A binder for this ModE family transcriptional regulator from Faecalibacterium faces a mixed chemical problem. The site combines a strand, whose backbone offers hydrogen bonds, with helices and loops where greasy and polar side chains lie close together.

The target sequence is: MKIQEKSKGSVSVLMTQERPGSTARGPQHVMMKLQIYNTSPHFGKGIVSIMMLVRQGSSLRAACAQMGLSYSKAWRLLKSAEADLGIPLLDTQKGGTKRAGSTLTPQGEELLDRYLAFEKEAREAVFAAFEKHFKADDAFQK

The starting design, a 72-residue minibinder, is: NGPPRLVRVEARVPANENNAQIRAELVEDMKAELRKMYGPDAEVEYVKKEPQAVEEGGKMYIDIDFYFRVRQ

Predicted starting complex, target first:
């Protein structure tokens, strides 16, 4: 269903659900979840979003607030991904009275860049295959 | 009159402006728009959100999928 795009200051809103009574038939959409891992899948969209925000200057707490995510859950997930991959992702200062200042490690920067390129290529390939196999003819549209 | 529907509404918010107050305002505005679409007596319940950071044109945004349950 599509409602006309609306802007409110710098915020835009778009509805994408079909209206009641739509005549669309068969597979219309595809969705994928993409995680990379050594033994346990932790590194995906959530951690990647936090890392992107941290790279742009947000503290870990600010990034979590901007995402509307629990800081403690995000921290545990981040540490689980680091442990699984054997790669440090954030460089946090130890200090009881200072906020955890976070920057990406060099390895975290590289992993993030590679993941974003990989995800883009994978998404394009998945959507092209979906079009080829489900939308190229009218087998489900009659 | 029909079965409940799960409706997804997308928003894009500049990352530095995305806070709990703005999200609450968006949810209420979206409920109002859904009532216009499905009827003023439609029951609209906010269910969850799924956020994702996006970089576009050198700026950071949070793309948020908001999910609502609608009963007519």
């Amino acid at each position: 269903m599509k409602i006309q795009e609306k802007s409110k200051g710098s915020v835009s809103v778009l509805m994408t659900q079909e209206r009641p009574g739509s005549t669309a038939r068969g597979p219309q959409h595809v969705m994928m979840k993409l995680q990379i891992y050594n033994t346990s899948p932790h590194f995906g969209k959530g951690i990647v979003s936090i890392m992107m925000l941290v790279r742009q200057g947000s503290s870990l707490r600010a990034a979590c607030a901007q995402m509307g995510l629990s800081y403690s859950k995000a921290w545990r997930l981040l540490k689980s991904a680091e442990a699984d991959l054997g790669i440090p992702l954030l460089d946090t200062q130890k200090g009881g009275t200072k906020r955890a200042g976070s920057t990406l490690t060099p390895q975290g920067e590289e992993l993030l860049d590679r993941y974003l390129a990989f995800e883009k290529e994978a998404r394009e390939a998945v959507f092209a295959a979906f079009e080829k196999h489900f939308k190229a003819d009218d087998a489900f549209q009659k | 009159n029909g079965p409940p529907r799960l409706v997804r509404v997308e928003a894009r918010v500049p990352a530095n402006e995305n806070n709990a107050q703005i999200r609450a305002e968006l949810v209420e505005d979206m409920k109002a728009e859904l009532r216009k679409m499905y009827g003023p007596d439609a029951e609209v319940e906010y269910v969850k959100k799924e956020p994702q950071a996006v970089e576009e044109g050198g700026k950071m945004y949070i793309d948020i999928d908001f999910y609502f349950r609608v009963r007519q």

All structures and changes in binding here come from computation, not experiment. Each step mutates the incumbent, the best binder so far, and is compared with it.

Problem: What follows from changing alanine 11 to aspartate and glutamate 55 to aspartate? These binder strand residues graze the target, the first at Ser12 and Val13, the second at Met52 and Gln56.

Solution: Predicted binding is about level, so the incumbent stays. Asp11 grazes target Ser7, and Asp55 keeps the old light contacts. The pose shifts and binder residues 12 to 14 lose contacts, with no evident cost.

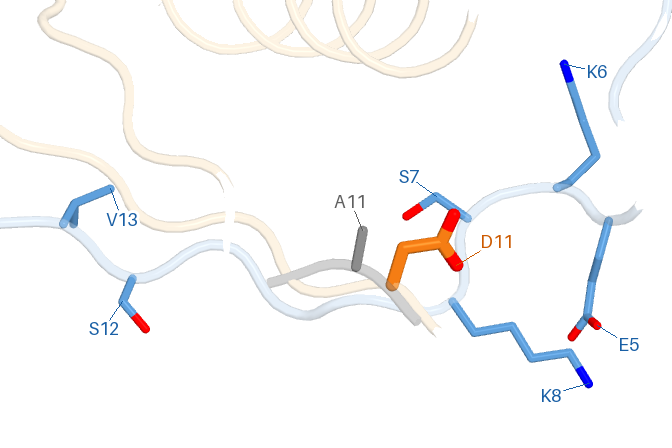
Alanine 11 to aspartate near target Ser7, Ser12 and Val13, with the old side chain gray, the new one orange and the target blue. These views use one predicted model apiece and draw its polar contacts as dashes; a bond that most other predictions lack is treated as absent in the text.

Problem: Now try arginine 8 to lysine and alanine 11 to leucine, on the binder's first strand. Arg8 brushes target Thr16 and Gln17, and Ala11 brushes Ser12 and Val13. Does binding move?

Solution: No real change is predicted, and neither mutation is kept. Lys8 grazes Thr16, while Leu11 rests against target Val13, a hydrophobic match with no apparent benefit.

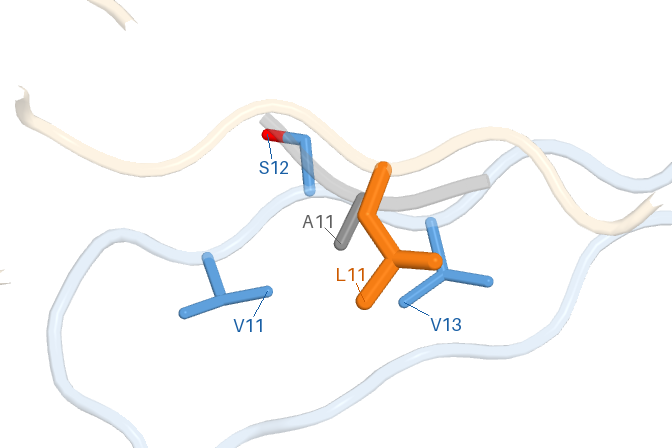
Alanine 11 to leucine beside target Val11, Ser12 and Val13.

Problem: The binder's strand residue Val7 leans on target Gln17, and its helix residue Leu34 on Met15. What about valine 7 to glutamate with leucine 34 to valine?

Solution: The variant is expected to bind about as well, leaving the incumbent in place. Glu7 makes no lasting contact and the shorter Val34 scarcely reaches Met15, so the original contacts seem dispensable.

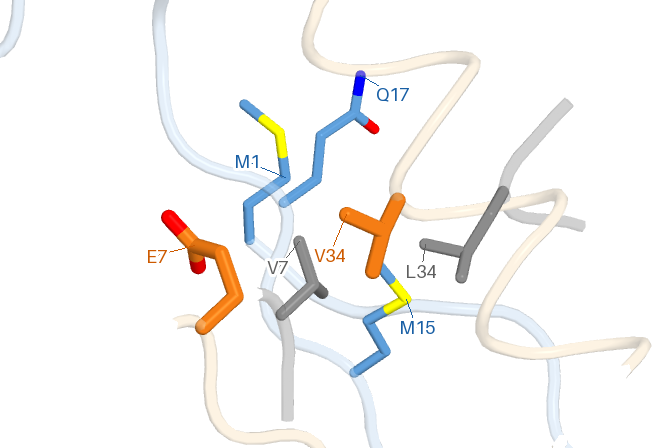
Valine 7 to glutamate and leucine 34 to valine, with target Met15 and Gln17.

Problem: How does the binder take arginine 8 to asparagine and glutamine 52 to isoleucine? Arg8 skims target Thr16 and Gln17, while Gln52, on the second strand, lies against target Lys45.

Solution: The prediction is a tie, and the incumbent stands. Asn8 hydrogen-bonds to Thr16, Ile52 still meets Lys45, and binder Glu50 gains a salt bridge to that lysine. Such polar bonds may only replace bonds to water.

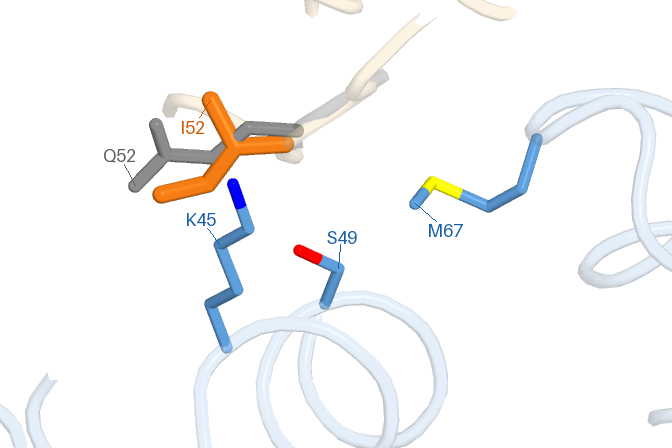
Glutamine 52 to isoleucine near target Lys45, Ser49 and Met67.

Problem: Binder Lys49, on the second strand, grazes target Met67 and Gly68. Ile62, on the third, nestles against target Leu53, Gln66 and Met67. What comes of lysine 49 to tyrosine and isoleucine 62 to glutamine?

Solution: A large predicted loss rules the pair out, and the binder cannot be placed reliably. A polar amide may suit the greasy Leu53 and Met67 poorly, though the tyrosine could also be responsible.

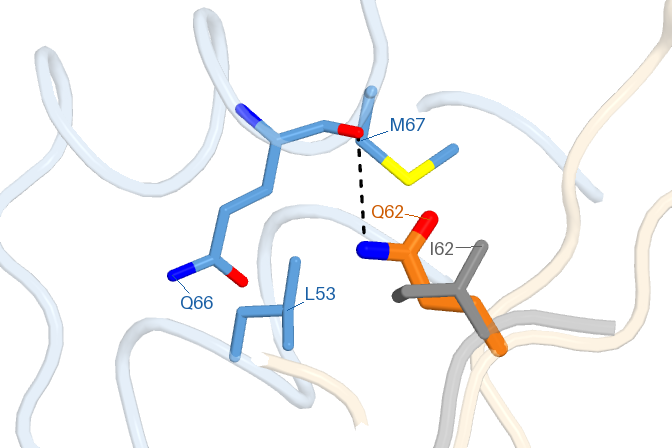
Isoleucine 62 to glutamine among target Leu53, Gln66 and Met67.

Problem: Binder Arg12 pairs backbone to backbone with target Ser12. Binder Ala53, on the second strand, touches target Ser49 and Leu53, and its backbone hydrogen-bonds to Ser49. What do arginine 12 to leucine and alanine 53 to lysine do?

Solution: This is expected to be a much weaker binder, with no trustworthy pose, and it is dropped. Leucine can make the same backbone bonds as arginine, so suspicion falls on the long lysine crowding the target helix.

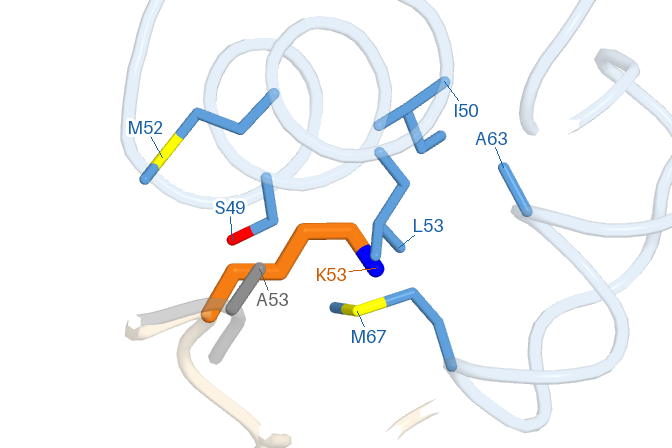
Alanine 53 to lysine, overlaid on the earlier pose, with target Ser49, Met52 and Leu53.

Problem: Consider valine 7 to tyrosine and methionine 37 to tyrosine. Val7 touches target Gln17, and Met37, in the binder's helix, touches target Ile3. What difference do the rings make?

Solution: Very little is predicted, and the incumbent remains. Tyr7 still meets Gln17. Tyr37 hydrogen-bonds to target Gln4 and lies against Met15, Arg19 and Pro20, while binder Glu55 bonds to target Gln56. These added contacts do not account for the flat result.

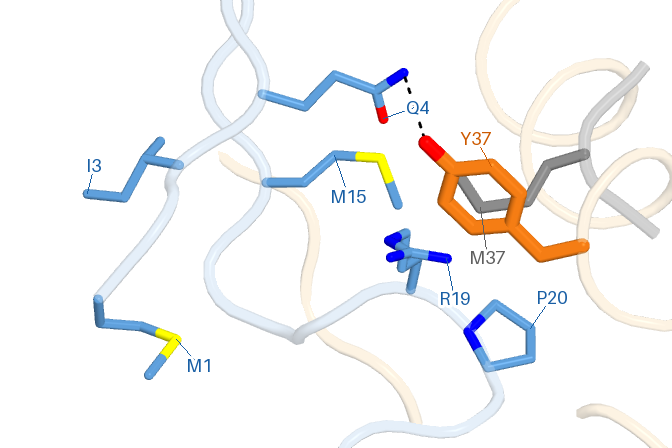
Methionine 37 to tyrosine with target Gln4, Met15, Arg19 and Pro20.

Problem: Neither the binder's helix residue Ile22 nor its loop residue Asp41 holds a steady target contact. What happens with isoleucine 22 to lysine and aspartate 41 to glycine?

Solution: The result is a predicted gain, and this becomes the incumbent. Lys22 just reaches target Val11, and Gly41 stays clear. Binder Lys49 now touches Gly68 and bonds to its backbone, while binder Leu26 leaves Val11. The effect may be indirect, and neither mutation can be credited alone.

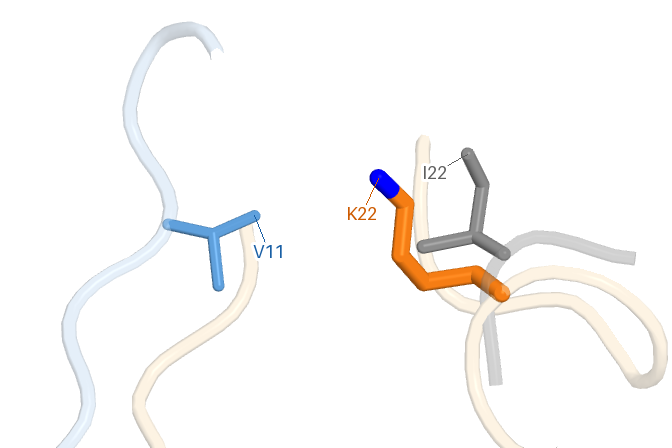
Isoleucine 22 to lysine near target Val11.

Problem: The binder's loop residue Asn18 hydrogen-bonds to the backbone of target Gln66, as Lys49 does to that of Gly68. How do asparagine 18 to alanine and lysine 49 to methionine fare?

Solution: A stronger binder is expected, and both mutations join the incumbent. Ala18 rests against Gln66, and Met49 against Gly68. Binder Ala15 bonds to Gln66 through its own backbone, and binder Arg23 bonds to the backbone of Gln66. Perhaps alanine lets the loop settle closer, while methionine covers Gly68 without burying a charge.

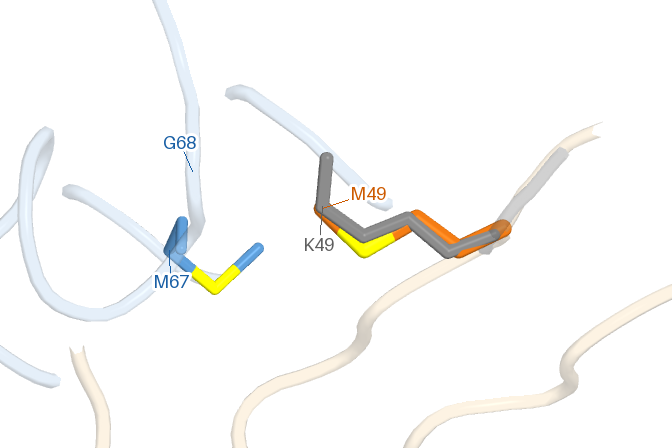
Lysine 49 to methionine beside target Met67 and Gly68.

Problem: Binder Glu10 pairs with the backbone of target Leu14 and touches Leu14 and Thr16. In this incumbent, the helix residue Leu26 again meets target Val11. What of glutamate 10 to glutamine and leucine 26 to phenylalanine?

Solution: Predicted binding holds steady, so nothing is adopted. Gln10 extends the backbone pairing to target Met15. Phe26 covers target Val11 and Val13, but binder Met30 loses Val13, suggesting an even trade.

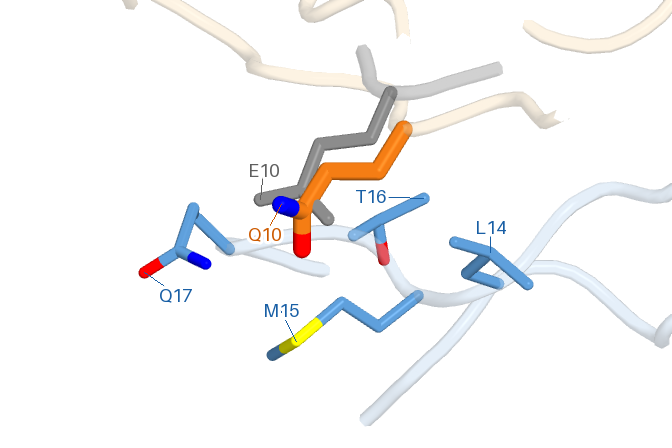
Glutamate 10 to glutamine along target Leu14, Met15 and Thr16.

Problem: What results from arginine 12 to glutamine and alanine 53 to glutamine? Arg12 pairs with the backbone of target Ser12, and Ala53 sits against target Ser49, Met52 and Leu53.

Solution: The predicted loss is large, no dependable pose emerges, and the pair is discarded. Even an uncharged side chain may be too long at position 53, although Arg12 has again changed alongside it.

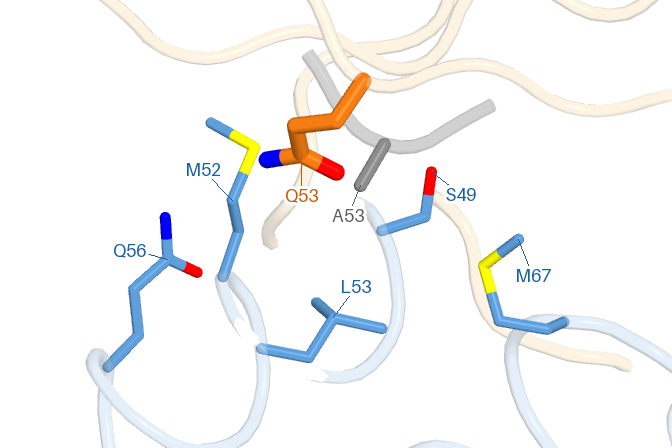
Alanine 53 to glutamine with target Ser49, Met52 and Leu53.

Problem: The binder's loop residue Asn16 brushes target Gln66, and Met37 now lies against target Met15. Where do asparagine 16 to glutamine and methionine 37 to glutamate lead?

Solution: They make no appreciable predicted difference and are set aside. Gln16 still brushes Gln66, Glu37 meets target Ile3, and binder Met49 leaves Gly68. Having accepted both a ring and an acid, position 37 looks permissive.

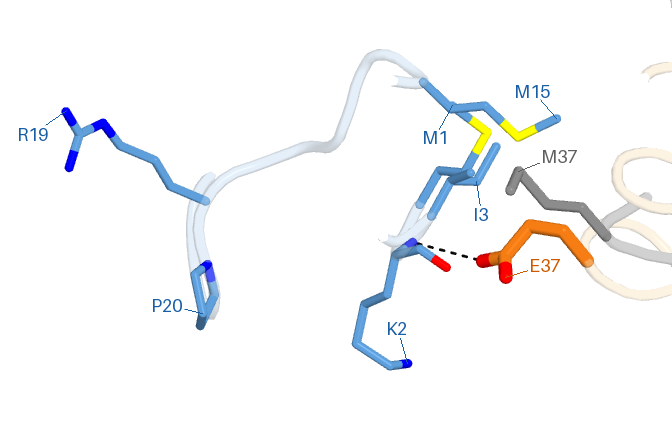
Methionine 37 to glutamate near target Ile3 and Met15.

Problem: The binder's loop residue Glu17 hydrogen-bonds to target Ser10, and Ala53 abuts target Ser49, Met52 and Leu53. What is the effect of glutamate 17 to tyrosine with alanine 53 to lysine?

Solution: A far weaker binder is expected, its placement is uncertain, and the incumbent stays. Arg12 is intact this time, which strengthens the case against lysine at 53, though Tyr17 may contribute.

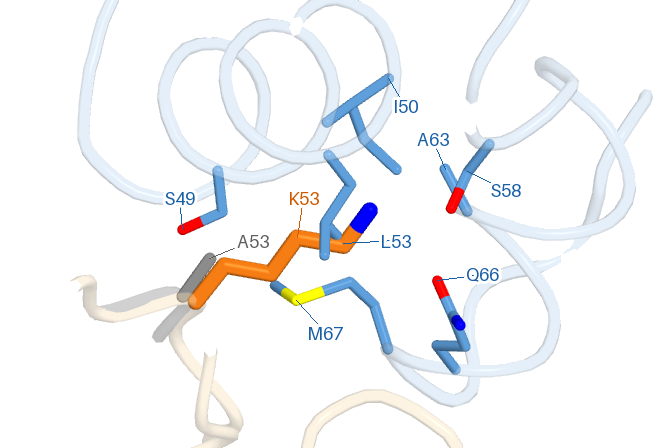
Alanine 53 to lysine, overlaid on the earlier pose, with target Ser49, Leu53 and Met67.

Problem: Binder Val7 now has no lasting target contact, while Ala18 touches target Gln66. How do valine 7 to glutamine and alanine 18 to asparagine compare?

Solution: They bring a predicted loss and are not kept. Gln7 bonds to the backbone of target Thr16, and Asn18 to that of Gln66. However, binder Ala15 and Arg23 lose their bonds to Gln66, and Met49 leaves Gly68. Since position 7 tolerated earlier mutations, asparagine is the likelier cause.

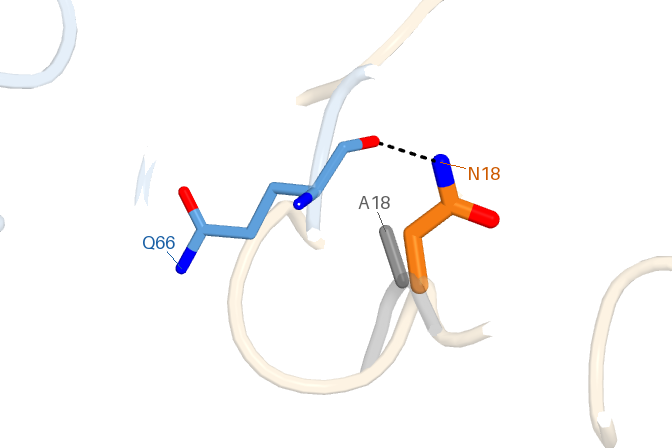
Alanine 18 to asparagine beside target Gln66.

Problem: Take tyrosine 38 to lysine and alanine 53 to leucine. Tyr38, in the binder's helix, now makes no steady contact, and Ala53 meets target Ser49, Met52 and Leu53. Which way does binding go?

Solution: This variant is expected to be a weaker binder and is passed over. Lys38 hydrogen-bonds to target Gln17. Leu53 of the binder keeps alanine's packing partners and adds Met67, but its backbone bond to Ser49 disappears. Binder Ile62 loses target Leu53 and Met67, and Met49 loses Gly68. Bulk at 53 plausibly pries the surfaces apart even when hydrophobic.

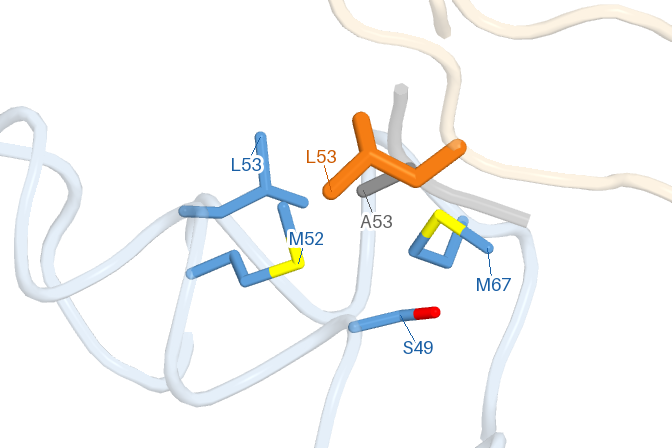
Alanine 53 to leucine among target Ser49, Met52, Leu53 and Met67.

Problem: The binder's loop residue Asn19 skims target Ala65, while Tyr38 has no steady partner. What follows from asparagine 19 to isoleucine and tyrosine 38 to phenylalanine?

Solution: A large loss is predicted, so the incumbent holds. Ile19 pairs with the backbone of Ala65 and touches target Gln66 and Gly68, and Phe38 meets target Pro20. Yet binder Ala18 leaves Gln66, and Arg23 loses its bonds to Ala65 and Gln66. A rearranged loop may be the cause, though both variants lacking Tyr38 have done worse.

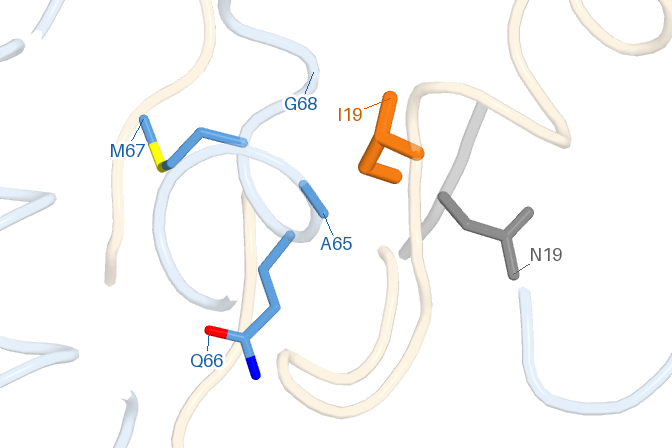
Asparagine 19 to isoleucine near target Ala65, Gln66 and Gly68.

The best design carries isoleucine 22 to lysine, aspartate 41 to glycine, asparagine 18 to alanine and lysine 49 to methionine. It is expected to be a much stronger binder than the start, and its interface is modelled with confidence.

Its sequence is: NGPPRLVRVEARVPANEANAQKRAELVEDMKAELRKMYGPGAEVEYVKMEPQAVEEGGKMYIDIDFYFRVRQ

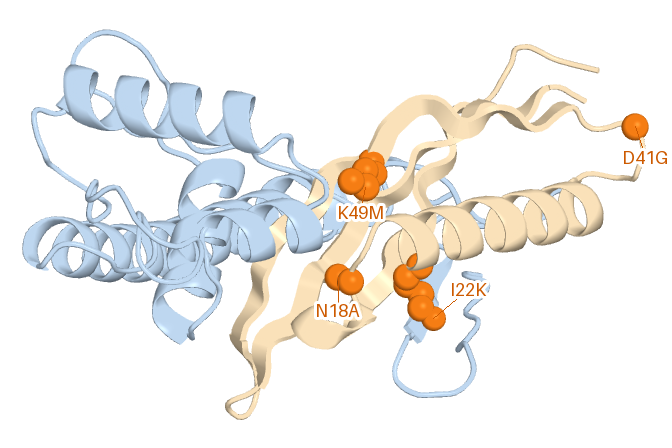
The final complex, with the target pale blue, the binder pale orange and the side chains that differ from the start as orange spheres.

The predictions favor a binder that pairs its backbone at positions 10 and 12 with target Leu14 and Ser12, while hydrophobic side chains at 9, 13, 26 and 30 cover target Val11, Val13 and Met15. Against the target's helices, they favor a small alanine at 53, with hydrophobic Pro51, Met60 and Ile62 meeting target Met52, Leu53 and Met67. Around target Ala65 to Gly68, they favor alanine at 18, methionine at 49, and hydrogen bonds from Ala15 and Arg23.

Because mutations came in pairs, single assignments remain inferences. The clearest thing to avoid is a larger side chain at 53, with more tentative warnings against a polar residue at 62, asparagine at 18, isoleucine at 19 and replacing Tyr38. Extra contacts from positions 7, 8, 11 and 37 bring no predicted gain.